Student: This site mixes greasy leucines and a phenylalanine with charged and amide side chains. How can a nanobody cover the former while satisfying the latter? The target is a VapC toxin family PIN domain ribonuclease from unclassified Nitrospirota.

Target: MKNKRILVDTSAWVLSFKSSGHDKIKSFLKEAIDLNQIVITPFIILELLQGCKTEKEFDVLKTRLDSLESFTIEEMSWEEICGFGFSLRRKGLTIPTMDILIAFLAIEKDLTLLHHDHHFRLIAKHSKLNAMDYMS

Starting nanobody: QVQLQESGGGLVQAGGSLRLSCAASGNIDSISSYGWYRQAPGKEREFVAGIGDDGGNPADSVKGRFTISRDNAKNTVYLQMNSLKPEDTAVYYCAALDLRSLESYWGQGTQVTVSS

Predicted starting complex, target first:
Amino acid sequence: MKNKRILVDTSAWVLSFKSSGHDKIKSFLKEAIDLNQIVITPFIILELLQGCKTEKEFDVLKTRLDSLESFTIEEMSWEEICGFGFSLRRKGLTIPTMDILIAFLAIEKDLTLLHHDHHFRLIAKHSKLNAMDYMS
Amino acid sequence: QVQLQESGGGLVQAGGSLRLSCAASGNIDSISSYGWYRQAPGKEREFVAGIGDDGGNPADSVKGRFTISRDNAKNTVYLQMNSLKPEDTAVYYCAALDLRSLESYWGQGTQVTVSS
Repeated sequence: MKNKRILVDTSAWVLSFKSSGHDKIKSFLKEAIDLNQIVITPFIILELLQGCKTEKEFDVLKTRLDSLESFTIEEMSWEEICGFGFSLRRKGLTIPTMDILIAFLAIEKDLTLLHHDHHFRLIAKHSKLNAMDYMS
Repeated sequence: QVQLQESGGGLVQAGGSLRLSCAASGNIDSISSYGWYRQAPGKEREFVAGIGDDGGNPADSVKGRFTISRDNAKNTVYLQMNSLKPEDTAVYYCAALDLRSLESYWGQGTQVTVSS
């Protein structure tokens, strides 16, 4: 199954925001947004907005992120998420809680996760997560 | 490597129709979506319409007049342009997004000229 919509993790967004470099992801995201391929989640919005240094930066970024289609965790999914996190831990993986949430959401909504965080590579080896590392 | 070749441009009178084609070849298995963009002299390139597995998405400025479609067996994307106006005059470019490499590929463009 190809041509899934793309959930962009905080780790990839941050690279695209740098003032210099990373032209490939900057161009990719610009065009993918035009083509309605990019989705987001409130968890990623929170991480990105929390990192803003000024109110002006916050307002500009918030406006841009609010224009994207957003997916969130359904209440009935929390039992499955807990099981997912537990199963990864039993396989010897120590994964931050937020990465567990983001990976689960990508699996549940049948999305491709674009990232630059080795935790998602580890999760993908032990789950149905379809992950693409920006740098690989 | 992905190659995109546009065709079907030309001169047409206002109110007329044209159908643009974009043939894709090469390593296209990781292409997630295709799009049409256009650029008039002295203006910035603008998005016209895109298509992925979810179907076509025309830009607001051409909605109702232009339709994007694809034939996967021929690896070809089409832009049907109806009710053409002089302001539609531009070079039209086909673009493709490659999810695996995070690259975009562009054709060389095809000229569309709409006379009044």

Tutor: It needs both packing and polar partners. Every structure and outcome here is computed, not measured. Numbering runs sequentially along each chain, without an antibody scheme, and mutations are always in the binder.

Student: Take S to W at position 32, L to V at 99 and L to F at 102. In CDR1, S32 grazes target N3 and Q37. In CDR3, L99 contacts target I6, F28, T112 and M132, and L102 meets K24, F28, L114 and Y134. Is predicted binding worse than the start's?

Tutor: Yes, worse, with no reliable pose. The rings may crowd the interface, but no single mutation can be blamed.

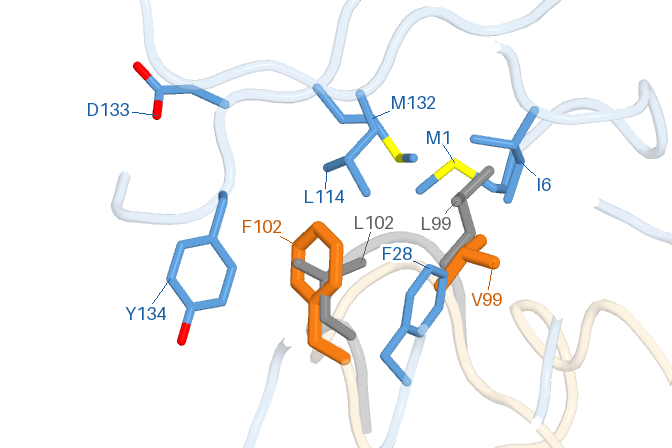
L to F at 102 and L to V at 99 near target I6, F28 and M132, with old side chains gray, new ones orange and target residues blue. Here and below, any dashes link polar atoms that lie close in one sampled model; the discussion ignores those that don't recur across predictions.

Student: E103 forms a salt bridge with target K24. What is the predicted effect of E to P at position 103?

Tutor: Negative, strongly. No convincing complex emerges. Proline removes the charge and restricts the backbone, and either could matter.

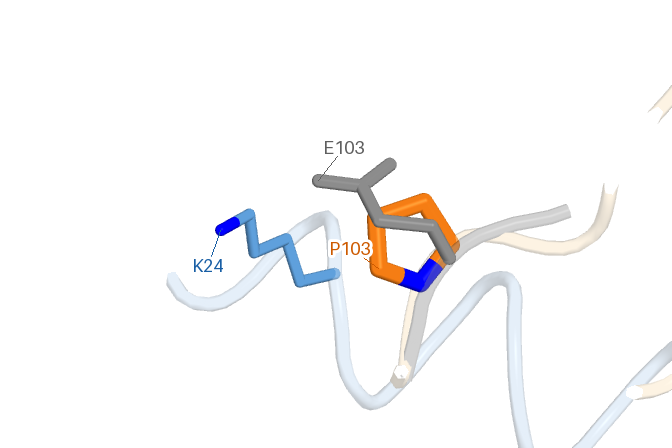
E to P at 103 beside target K24.

Student: S101 brushes target K24, beside L102's hydrophobic contacts. Would S to Q at position 101 with L to V at 102 tighten or loosen the modelled grip?

Tutor: Tighten it, so this becomes the parent sequence. Q101 has no consistent partner, while V102 rests on target F28, M132 and Y134. Binder R45 gains a salt bridge to target E31, and binder D54 loses one to target R5. The smaller valine may let the loop settle differently.

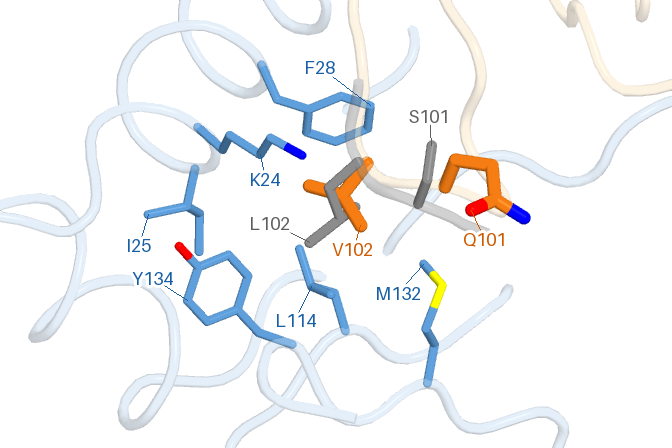
L to V at 102 and S to Q at 101 near target K24, F28 and Y134.

Student: S33 now lies against target L35. Is S to W at position 33 a predicted upgrade?

Tutor: No, a steep downgrade, without a dependable pose. Tryptophan probably needs more room than exists here.

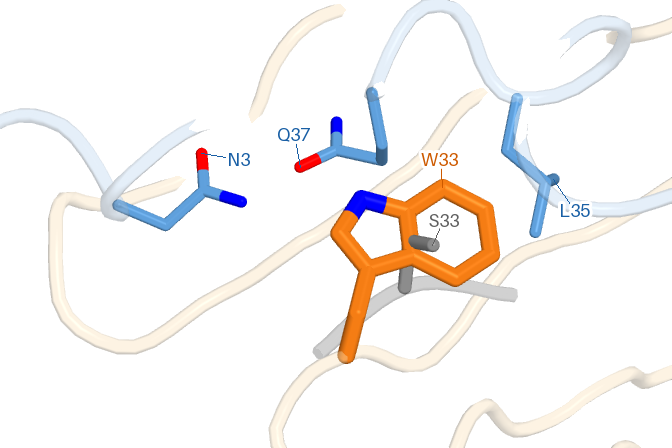
S to W at 33 near target L35 and Q37.

Student: S32 rests on target N3. For S to V at position 32, which way does predicted binding move?

Tutor: No real change, so the parent sequence stays. Valine keeps that contact. Gains in CDR3 packing may offset losing binder R45's salt bridge.

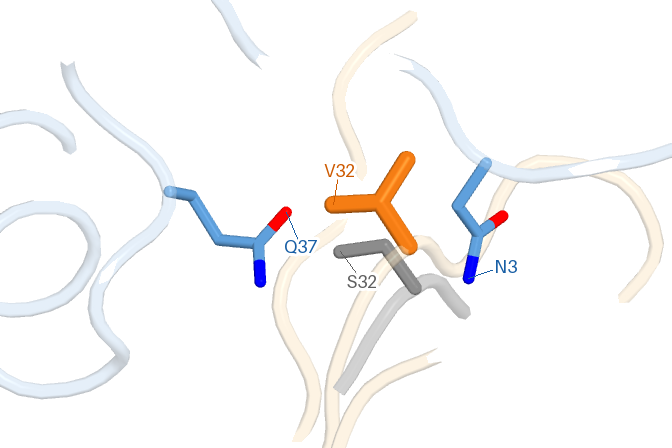
S to V at 32 near target N3 and Q37.

Student: In CDR2, N57 skims target N36, while E103 still pairs with target K24. Is N to T at position 57 with E to P at 103 predicted to bind worse?

Tutor: Yes, far worse, with no credible pose. The proline did similar damage alone, so threonine's effect is unknown.

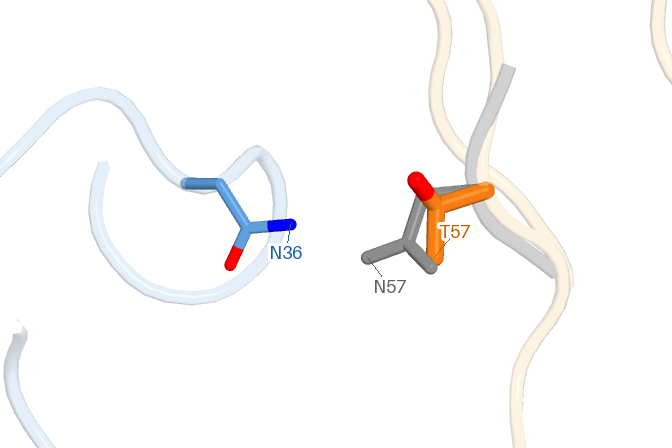
N to T at 57 near target N36, overlaid on the parent sequence's pose.

Student: CDR3's L97 nestles among target F28, A32, L35 and Q37. What is the predicted effect of L to W at position 97?

Tutor: Strongly negative, and the model cannot place the binder confidently. Leucine likely fills this space already, leaving no room for an indole.

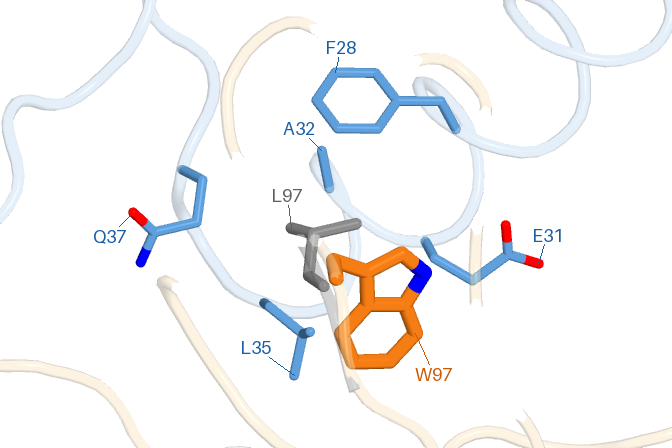
L to W at 97 near target F28, A32 and L35, overlaid on the parent sequence's pose.

Student: Both S33 and L97 touch target L35. Would S to M at position 33 with L to F at 97 tighten or loosen the modelled grip?

Tutor: Loosen it greatly. M33 reaches target L35 and Q37, but F97 touches only E31 and L35, giving up F28, A32 and Q37. Binder Y37 also loses its packing against target D34. The added bulk may push the surfaces apart.

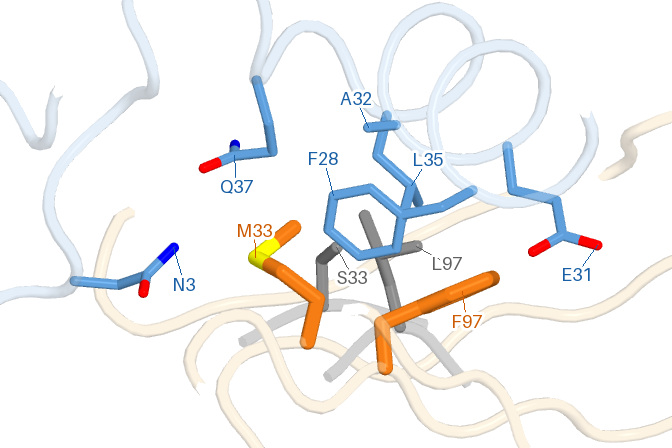
L to F at 97 and S to M at 33 near target F28, L35 and Q37.

Student: Consider S to A at position 33, R to E at 100 and E to K at 103. S33 contacts target L35, R100 grazes M132, and E103 pairs with K24. A predicted upgrade?

Tutor: Yes, and the new parent sequence. A33 meets target L35 and Q37, E100 still grazes M132, and K103 brushes F28. Binder Q101's backbone now hydrogen-bonds to target K24. Credit cannot be divided, but the lost salt bridge looks dispensable, suggesting proline's problem was backbone shape.

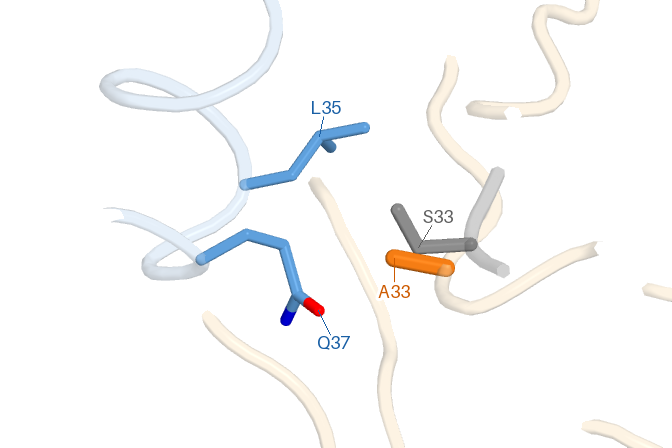
S to A at 33 beside target L35 and Q37.

Student: S32 now touches target N3 and hydrogen-bonds to Q37, while G52 in CDR2 has no regular partner. Which way do S to V at position 32 and G to N at 52 move predicted binding?

Tutor: Upward, and both carry forward. V32 packs against target Q37, and N52 hydrogen-bonds to it. Valine alone was neutral earlier, so the new amide plausibly helps, though the background has changed.

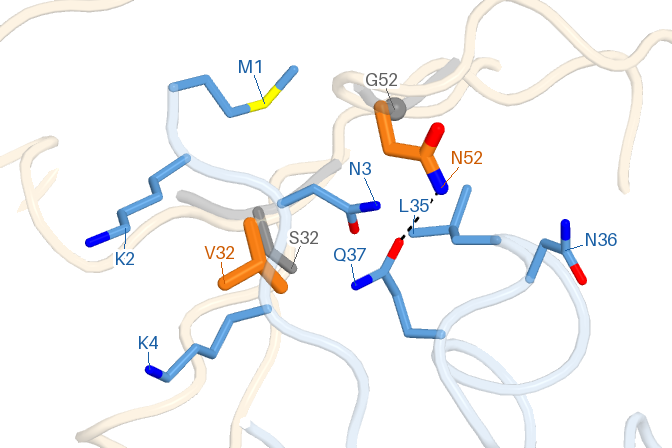
S to V at 32 and G to N at 52 near target N3, L35 and Q37.

Student: V32 touches target Q37, A33 touches L35 and Q37, and S104 hydrogen-bonds to E31. With V to L at position 32, A to T at 33 and S to I at 104, is predicted binding worse?

Tutor: Yes, much worse, although T33 adds a hydrogen bond to target Q37. L32 shifts to target N3, I104 merely packs against E31, and binder L97 loses its E31 contact. Crowding or the missing serine hydroxyl could be responsible.

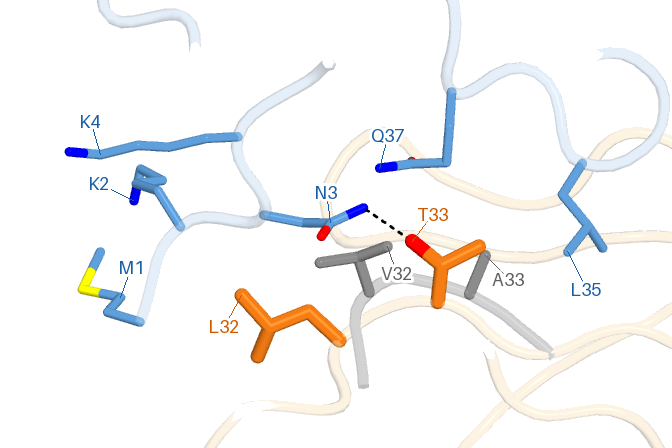
V to L at 32 and A to T at 33 near target N3, L35 and Q37.

Student: Binder G35 lightly touches target L35. What is the predicted effect of G to R at position 35?

Tutor: Very negative, with no trustworthy pose. A long, charged side chain probably fits poorly against that leucine.

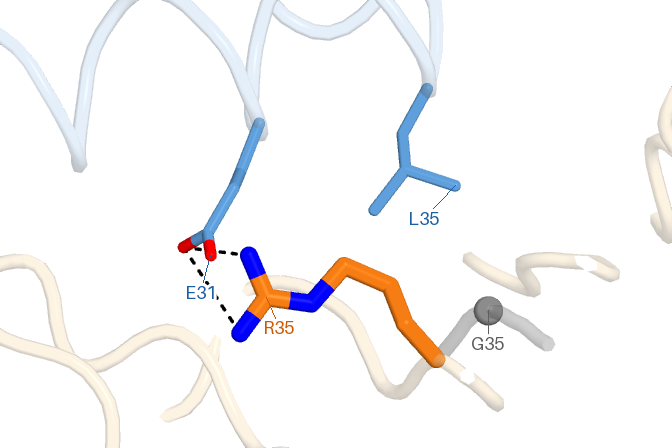
G to R at 35 near target E31 and L35.

Student: Y34 brushes target L35, E100 now rests on M132, and S104 bonds to E31. Would Y to F at position 34, E to M at 100 and S to G at 104 tighten or loosen the modelled grip?

Tutor: Loosen it sharply. All three only graze those partners, and binder L97 again loses target E31. Both variants lacking S104 fare badly, hinting that its hydrogen bond matters, though neither isolates it.

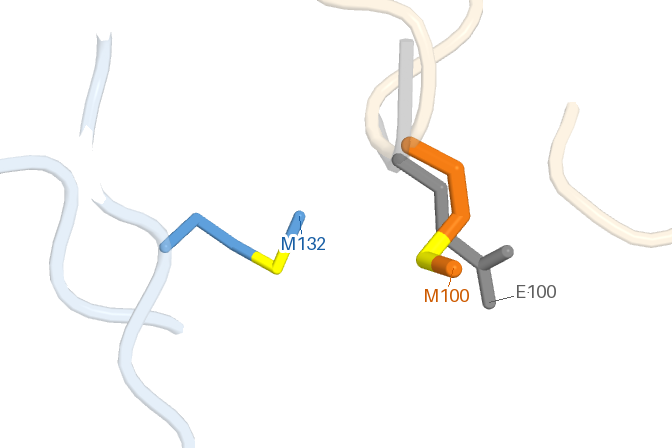
E to M at 100 beside target M132.

Student: N52 bonds to target Q37, and L97 contacts F28, E31, A32, L35 and Q37. Is N to L at position 52 with L to Y at 97 a predicted upgrade?

Tutor: No, a large downgrade, and the pose is uncertain. Leucine cannot supply the amide's hydrogen bond, and another ring at 97 may simply not fit.

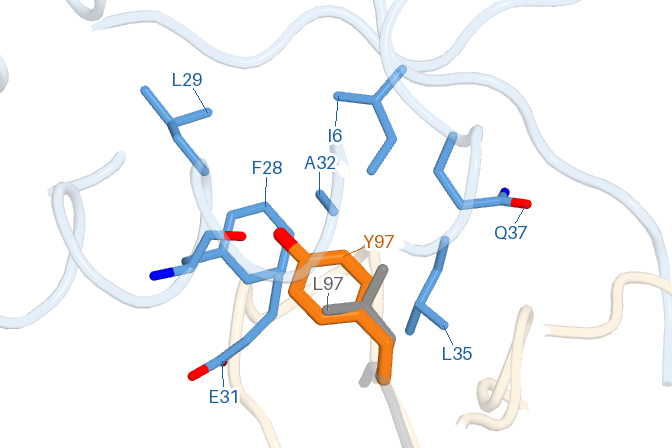
L to Y at 97 near target F28, A32 and L35, overlaid on the parent sequence's pose.

Student: CDR2's D53 touches target K2 and N3 and hydrogen-bonds to N3's backbone. Which way does D to I at position 53 move predicted binding?

Tutor: Upward, so it is kept. I53 packs against target N3 without that bond. Binder I31 gains a backbone-to-backbone hydrogen bond with target K2, V32 contacts K2, and N52 bonds to target L35's backbone. Isoleucine may let the target's N-terminus settle against CDR1.

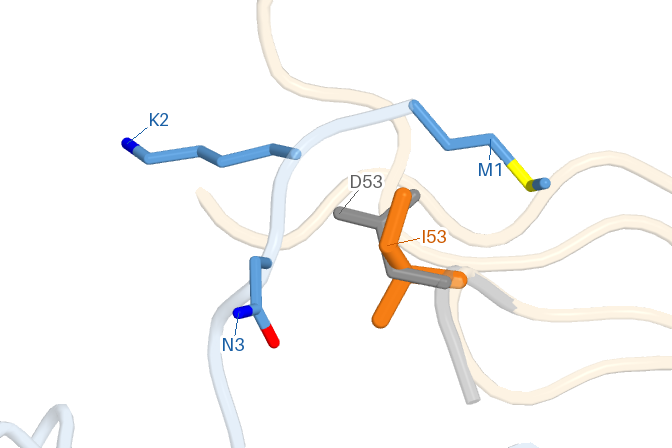
D to I at 53 near target M1, K2 and N3.

Student: Which design is best overall?

Tutor: That last variant, predicted to bind far better than the start: QVQLQESGGGLVQAGGSLRLSCAASGNIDSIVAYGWYRQAPGKEREFVAGINIDGGNPADSVKGRFTISRDNAKNTVYLQMNSLKPEDTAVYYCAALDLEQVKSYWGQGTQVTVSS

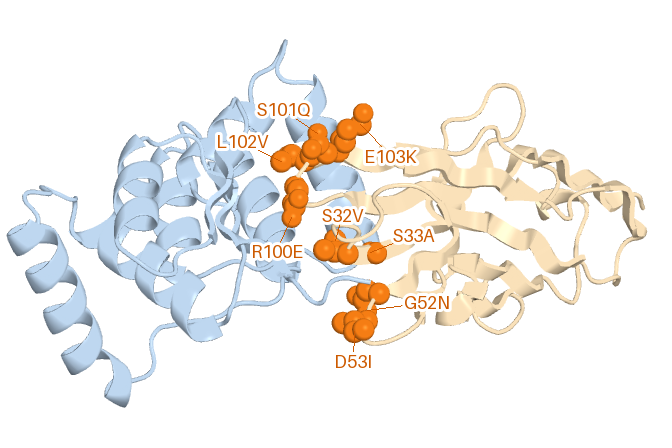
The final complex, target pale blue and binder pale orange, with side chains that differ from the start as orange spheres.

Student: So what does this target want?

Tutor: The predictions favor compact aliphatic packing around target F28 and L35: leucine at binder 97, alanine at 33 and valine at 102, with glycine kept at 35. Nearby, binder L99 covers target I6 and T112, while V32 and I53 meet the target's N-terminus. Framework F47 rests on target D34 and L35, and W106 on E31.

The favored polar links join binder N52 to target L35's backbone, S104 to E31, Y37 to D34 and E100 to K2, although none is tested alone. The predictions disfavor rings at binder 97, bulk at 33, arginine at 35 and proline at 103.